# Reading a nanobody interface on a DUF961 protein

The target is a DUF961 domain-containing protein from Eubacteriales, possibly a single domain of a longer chain.

Target sequence: MALKKLNQFNYFDAEGFFSKLKLITVGSTVWKEYGSNVVKGTKLEVVIASDKHRYNSNEGEVVNNMYEKLTVKLPKEMDVPMNVEVKLINPEASIYGEYRNQLSIVAEDVQVVSK

Starting nanobody sequence: EVQLVESGGGLVQAGDSLRLSCTASGRTSDIYIYAWFRQAPGKEREFVSVIRLETGSTDYADSVRGRFSISADSAKNTVYLQMNSLKPEDTAVYYCAVALSPYYKMSGRESQYDHWGQGTQVTVSS

Predicted complex (target, then binder):
Amino acid sequence: MALKKLNQFNYFDAEGFFSKLKLITVGSTVWKEYGSNVVKGTKLEVVIASDKHRYNSNEGEVVNNMYEKLTVKLPKEMDVPMNVEVKLINPEASIYGEYRNQLSIVAEDVQVVSK
Amino acid sequence: EVQLVESGGGLVQAGDSLRLSCTASGRTSDIYIYAWFRQAPGKEREFVSVIRLETGSTDYADSVRGRFSISADSAKNTVYLQMNSLKPEDTAVYYCAVALSPYYKMSGRESQYDHWGQGTQVTVSS
């Protein structure tokens, strides 16, 4: 038996990743299908304001992702306030990019965290 | 949970008027937007009209603008669609839908709405 294309079924633990992050909204644009005016929803820009993960790292190395920006694609047309904390609802993500250091993120929704 | 029940459909003749109602029950305080969609036989469901409760802002599909009017009675948790000058091409099942977030925009896209009614049939004979 020789199964093909199994590596396309890899999994990124989006719920686990985001569970220890504080995300603050910093921008928003309309999400459109590439090369067209067909609206797909909203691209929400967030910054990681707090990161409580312990990453696997070399001895003595300190690793965190504070201050990194993420783009979250939402299938809703939304007016989310800026400079507020949000939680992602049912996020899914995959790693991409030439250096495998970027996330493609889709979430069903966001909730604004009240004080 | 929110439930929606449409009513007021029926058989009418071209040129007649008809008023549809959609009554919401359950956690109705979370409703920010009501919309009407319709689906003709063999066609995809299409946007008809939308109202934002906070502002009273409304919008309409071009095919119904000037003939249809959406309104809401928040005390009764009910939205209405007044349909005037009906045409045979208005024949469809009419669906009520709601959006439950203050951050959602009014939109003609089905994916914008969180809950849907079961629909009420409108048939316009020539």

The site combines the target's loop residues Val39, Pro75 to Asp79 and Pro81 with strand residues Lys40, Gly41, Asp109 and Val112. The binder approaches through CDR3, where all the replacements below lie. Numbering is sequential along each chain and follows no antibody scheme.

All structures and outcomes here are computed predictions, with none measured in an experiment. Each candidate is built from and compared with the best design so far, called the reference.

## 1. Y104I

Binder Tyr104 rests against target Lys76, Met78 and Asp109, hydrogen bonding to the last. What happens with isoleucine in its place?

Result: The candidate ranks lower. Isoleucine still touches Lys76 and Met78 but loses Asp109, and binder Ser111 loses its backbone hydrogen bond to Lys76. The shorter, nonpolar side chain probably cannot span the same surface.

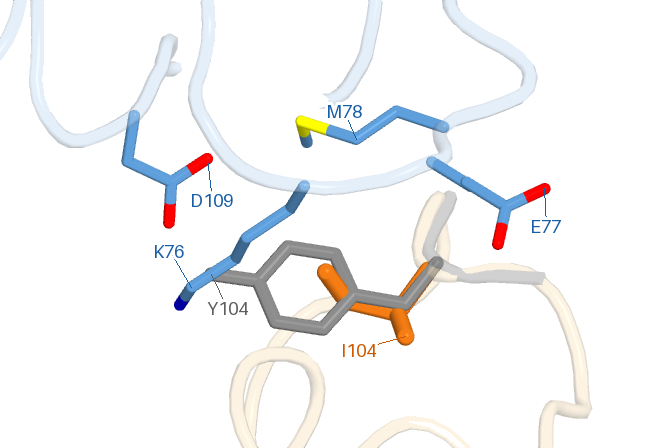
Y104I beside target Lys76, Glu77, Met78 and Asp109, with the old side chain gray, the new one orange and target residues blue. In every panel, a dashed line is a polar contact in that particular model; the text goes by what most predictions agree on, which may be fewer bonds.

## 2. K105E

Binder Lys105 lies along target Glu77, Met78 and Asp79, with a backbone-to-backbone hydrogen bond to Glu77 and a salt bridge to Asp79. What does reversing its charge do?

Result: It ranks far lower, and no reliable bound arrangement is predicted. Repulsion from the two target acids is the likely cause.

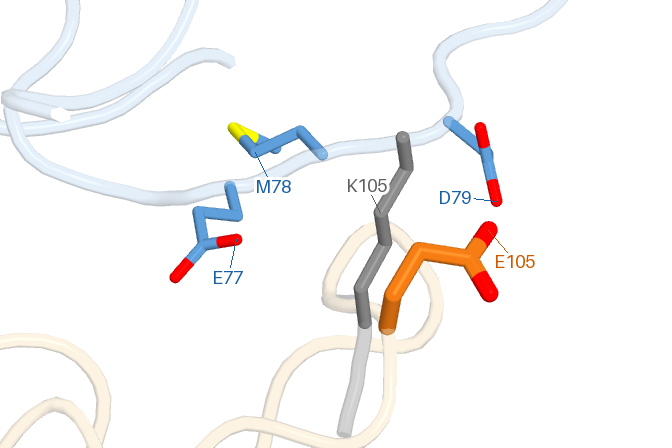
K105E laid onto the earlier design's pose, beside target Glu77, Met78 and Asp79.

## 3. A99G/S111G

Binder Ala99 has no consistent target contact, while Ser111 hydrogen bonds through its backbone to target Lys76. How does glycine fare at both positions?

Result: The modelled interaction gets stronger, making this the reference. Gly99 also lacks steady contact, and Gly111 keeps the backbone bond. Binder Tyr103 gains contact with target Val80 and binder Gln112 with Lys76, although Tyr104 lets go of target Asp109. Added flexibility may let the loop settle differently, but neither replacement can be credited alone.

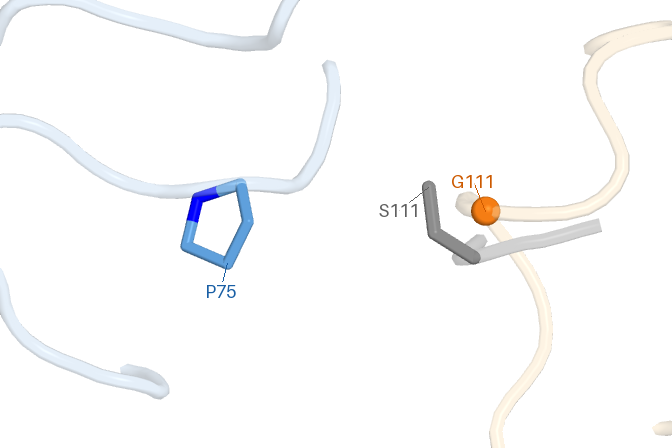
S111G near target Pro75.

## 4. R109F

Binder Arg109 touches target Val39 and Lys40, hydrogen bonds to their backbones and forms a salt bridge with target Glu77. How does phenylalanine compare?

Result: This candidate ranks lower. The ring only grazes Glu77, and binder Tyr103 loses its packing against target Asp79. Phenylalanine seems to give up the polar bonds without fitting closely enough to compensate.

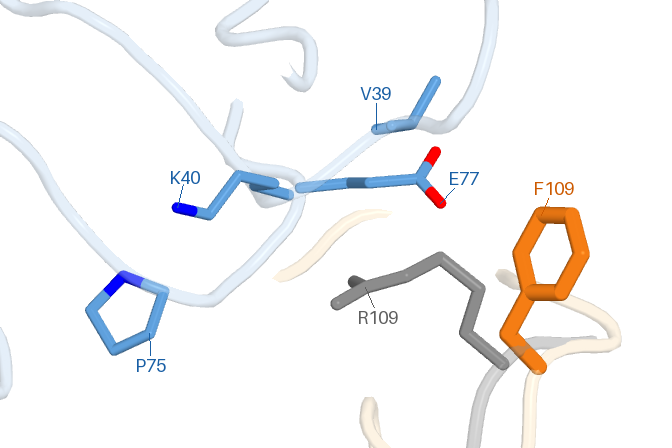
R109F with target Val39, Lys40, Pro75 and Glu77.

## 5. Y104L/Y113H

Binder Tyr104 now sits against target Lys76 and Met78, and binder Tyr113 just brushes Lys76. What follows from replacing both?

Result: The modelled interaction weakens. Leu104 keeps both contacts, while His113 makes no consistent one. Binder Ser101 gains a hydrogen bond to target Asp109, but binder Arg109 releases target Lys40 and Tyr103 loses packing on target Asp79. Either replacement could be responsible.

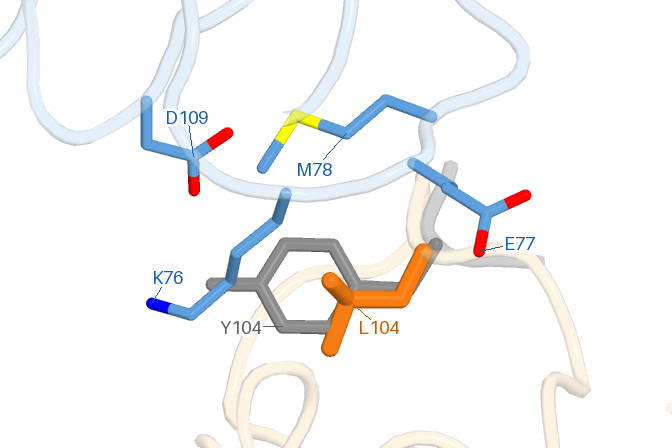
Y104L with target Lys76, Glu77, Met78 and Asp109.

## 6. R109I

Binder Arg109 still bonds to target Val39, Lys40 and Glu77. What is the effect of a branched hydrocarbon here?

Result: The ranking is about level, so the reference stays. Isoleucine nestles against all three without polar bonds. Binder Tyr104 regains its packing and hydrogen bond with target Asp109, while Tyr103 leaves target Val80. Arginine's bonds therefore appear dispensable.

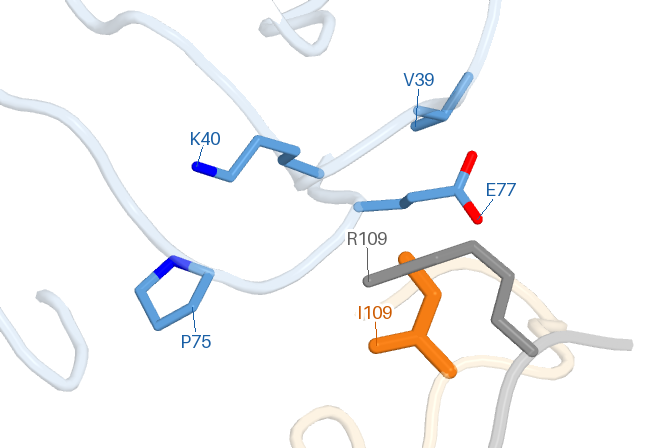
R109I with target Val39, Lys40, Pro75 and Glu77.

## 7. Y104R/K105R

Binder Tyr104 touches target Lys76 and Met78, and binder Lys105 runs along target Glu77 to Asp79. How do two arginines perform?

Result: The modelled interaction becomes much weaker. Arg104 forms a salt bridge with target Asp109 but puts positive charge against Lys76. Arg105 keeps lysine's polar bonds. Neither touches Met78, and binder Arg109 loses packing on target Lys40. Repulsion and lost packing may outweigh the new bridge.

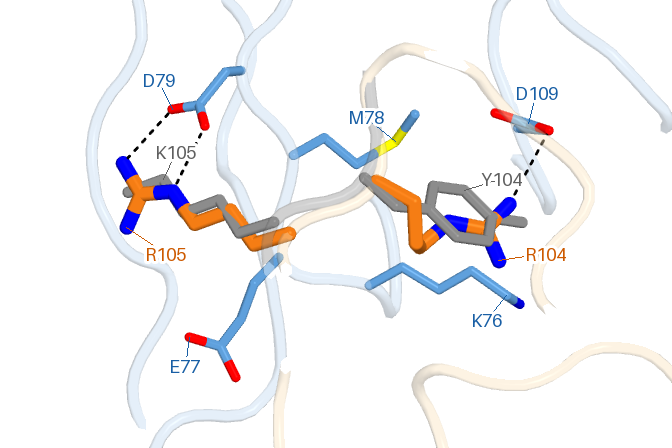
Y104R/K105R with target Lys76, Glu77, Met78, Asp79 and Asp109.

## 8. R109L

Binder Arg109 links the target's Val39 and Lys40 backbone with Glu77. Where does leucine place the design?

Result: It ranks higher and becomes the reference. Leucine touches only Glu77, but binder Ser107 now packs there too, and Tyr104 recovers its packing and hydrogen bond with target Asp109. Leucine may let its neighbours seat better, though the contacts do not clearly explain its advantage over isoleucine.

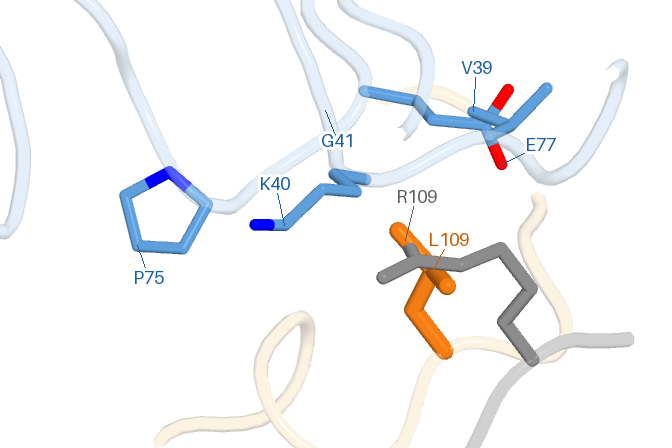
R109L with target Val39, Lys40, Gly41, Pro75 and Glu77.

## 9. Y104W

Binder Tyr104 again touches target Lys76 and Met78 and hydrogen bonds to target Asp109. What does a larger ring system do?

Result: The ranking falls sharply. Tryptophan reproduces these contacts, yet binder Ser107 and Leu109 lose packing on target Glu77, as does Tyr103 on target Asp79. Its bulk probably displaces the surrounding loop.

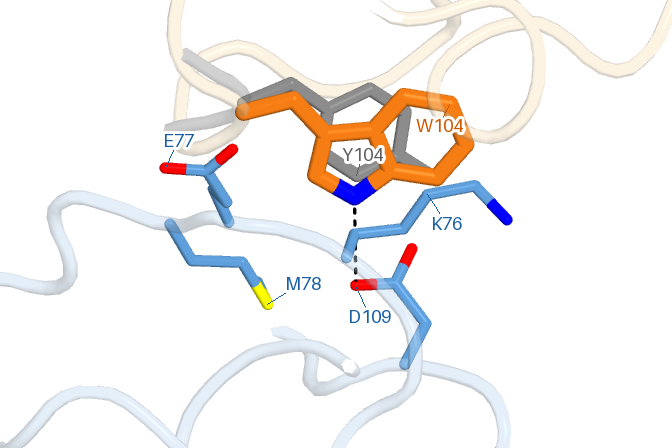
Y104W with target Lys76, Glu77, Met78 and Asp109.

## 10. G111T

Binder Gly111 offers only a backbone hydrogen bond to target Lys76. What changes with threonine?

Result: The modelled interaction strengthens, and this candidate is the new reference. Threonine keeps that bond, packs against target Pro75 and hydrogen bonds to its backbone. A small side chain with both a hydroxyl and a methyl group seems well suited to this spot.

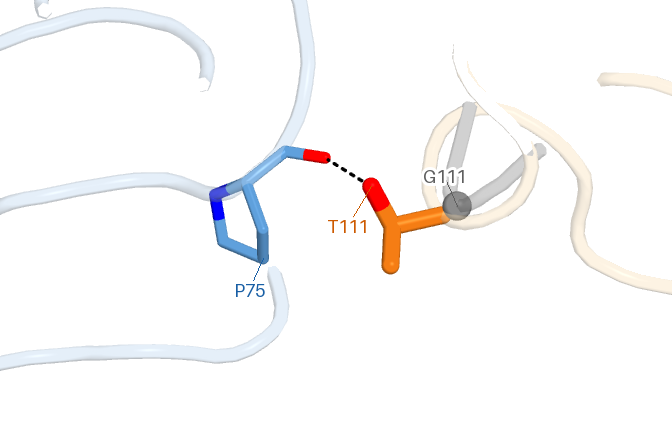
G111T beside target Pro75.

## 11. L109R

Binder Leu109 leans on target Glu77. With Thr111 present, how does the original arginine fare?

Result: It ranks much lower. Arginine restores the Glu77 salt bridge, the bonds to the target's Val39 and Lys40 backbone, and packing on Lys40. Binder Gln112 gains packing on Glu77, but Ser107 loses it, and Thr111 stops packing on target Pro75. Arginine's bonds apparently come at its neighbours' expense.

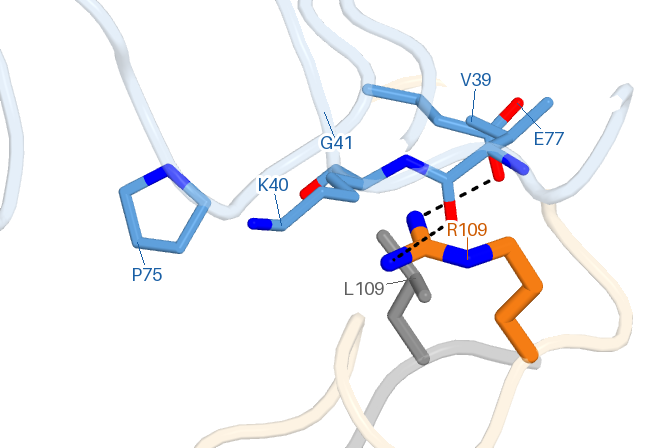
L109R with target Val39, Lys40, Gly41, Pro75 and Glu77.

## 12. Y113F

Binder Tyr113 makes only glancing contact with target Lys76. What does removing its hydroxyl do?

Result: The candidate ranks far lower, with no dependable placement on the target. The contacts do not explain this. The hydroxyl might support the binder's own loop shape.

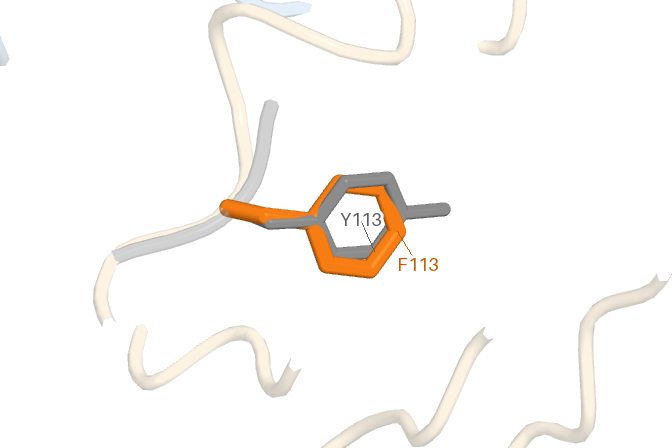
Y113F laid onto the earlier design's pose, with no target residue close enough to be drawn.

## 13. Y104D

Binder Tyr104 spans target Lys76, Met78 and Asp109. How does a short, acidic side chain compare?

Result: The modelled interaction gets far weaker. Aspartate forms a salt bridge with Lys76 but sits near the like-charged Asp109 and loses tyrosine's packing. Binder Thr111 loses its backbone bond to Lys76, while Gln112 gains packing on target Glu77. Either charge at position 104 seems to attract one target neighbour and risk repelling the other.

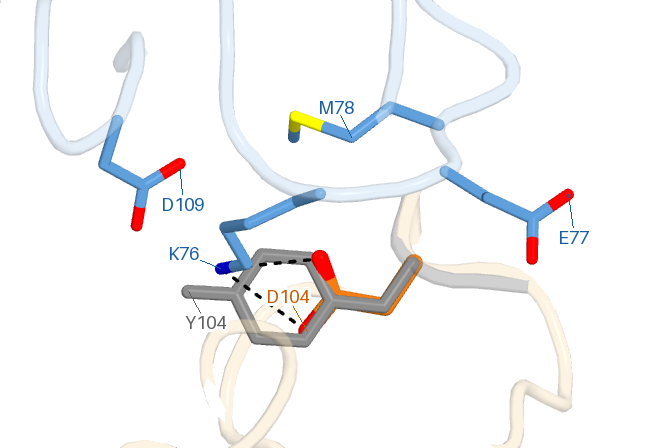
Y104D with target Lys76, Glu77, Met78 and Asp109.

## 14. Y104R/K105R

Binder Tyr104 and Lys105 both touch target Met78 and bond to target Asp109 and Asp79, respectively. What do two arginines do now that Leu109 and Thr111 are present?

Result: Again the candidate ranks far lower. The arginines form salt bridges with those aspartates, but both miss Met78. Binder Gln112 gains packing on target Glu77, while Tyr103 loses packing on Asp79 and binder Asp114 loses its salt bridge to target Lys76. Uncovering Met78 may contribute in both backgrounds.

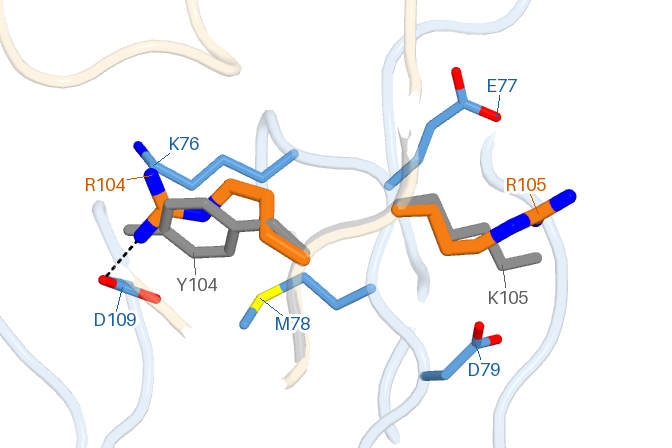
Y104R/K105R with target Lys76, Glu77, Met78, Asp79 and Asp109.

## 15. K105R/L109R

Binder Lys105 contacts target Glu77, Met78 and Asp79, and binder Leu109 touches Glu77. How does this pair of arginines rank?

Result: The modelled interaction is weaker. Arg105 preserves all of lysine's contacts. Arg109 bridges to Glu77, touches target Lys40 and bonds to the backbone of target Val39, Lys40 and Pro75. The neighbouring packing shifts as it does with L109R alone. That replacement by itself costs more, so Arg105 is probably not the main problem.

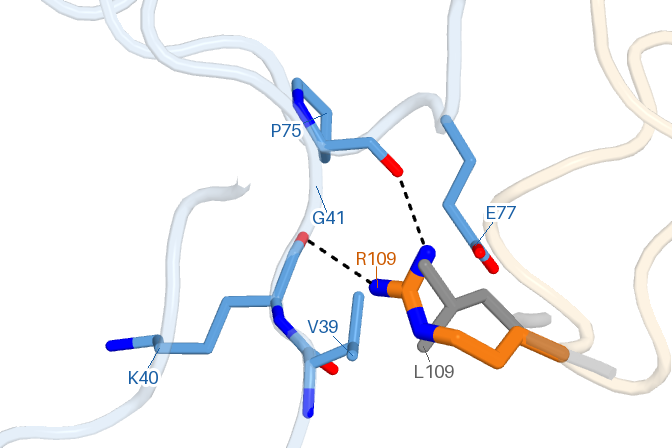
L109R with target Val39, Lys40, Gly41, Pro75 and Glu77.

## 16. Y104F

Binder Tyr104 packs against target Lys76, Met78 and Asp109 and hydrogen bonds to that aspartate. What happens when the ring stays and the hydroxyl goes?

Result: The ranking drops steeply. Phenylalanine keeps the packing and loses only the hydrogen bond, suggesting that the hydroxyl matters greatly in this reference.

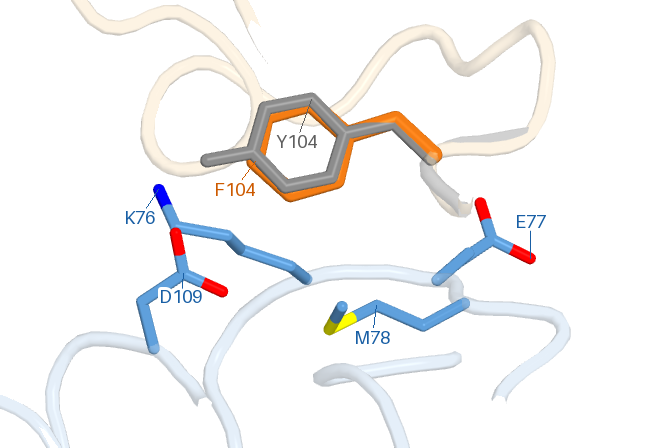
Y104F with target Lys76, Glu77, Met78 and Asp109.

## The final design

Candidate 10 is the best overall, carrying A99G/R109L/S111T relative to the start. It ranks far higher than the starting nanobody, and its interface is predicted with confidence.

Final sequence: EVQLVESGGGLVQAGDSLRLSCTASGRTSDIYIYAWFRQAPGKEREFVSVIRLETGSTDYADSVRGRFSISADSAKNTVYLQMNSLKPEDTAVYYCAVGLSPYYKMSGLETQYDHWGQGTQVTVSS

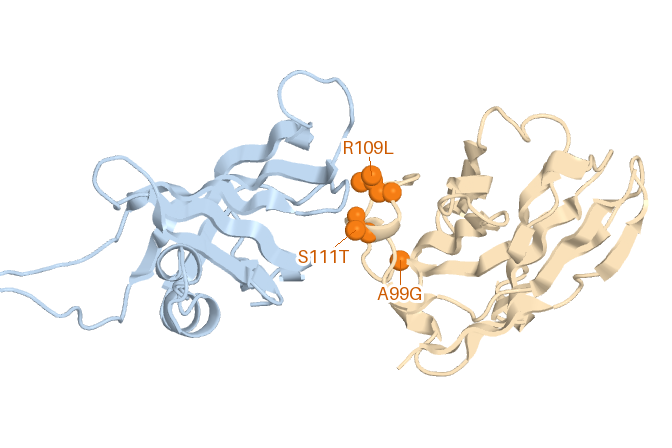
The whole final complex, with the target pale blue, the binder pale orange and side chains that differ from the start as orange spheres.

## What the predictions favor

The predictions favor a CDR3 that follows the target's Pro75 to Asp79 loop, held by backbone hydrogen bonds involving binder Tyr103, Lys105, Thr111 and Gln112. Binder Tyr103 also covers target Pro81 and Val112, Ser107 bonds to target Glu77, and Asp114 pairs with target Lys76.

Binder position 104 favors tyrosine, whose ring lies against target Lys76 and Met78 while its hydroxyl reaches target Asp109. Binder position 105 favors a long, positive side chain beside target Glu77 and Asp79. Leucine at binder 109 and threonine at 111 are preferred against target Glu77 and Pro75, respectively. Tyrosine is worth keeping at binder 113 despite its slight contact.

The predictions argue against an acid at binder 105, phenylalanine or arginine at binder 109, and every alternative tried at 104. Extra salt bridges are not expected to help when they cost the surrounding loop its packing.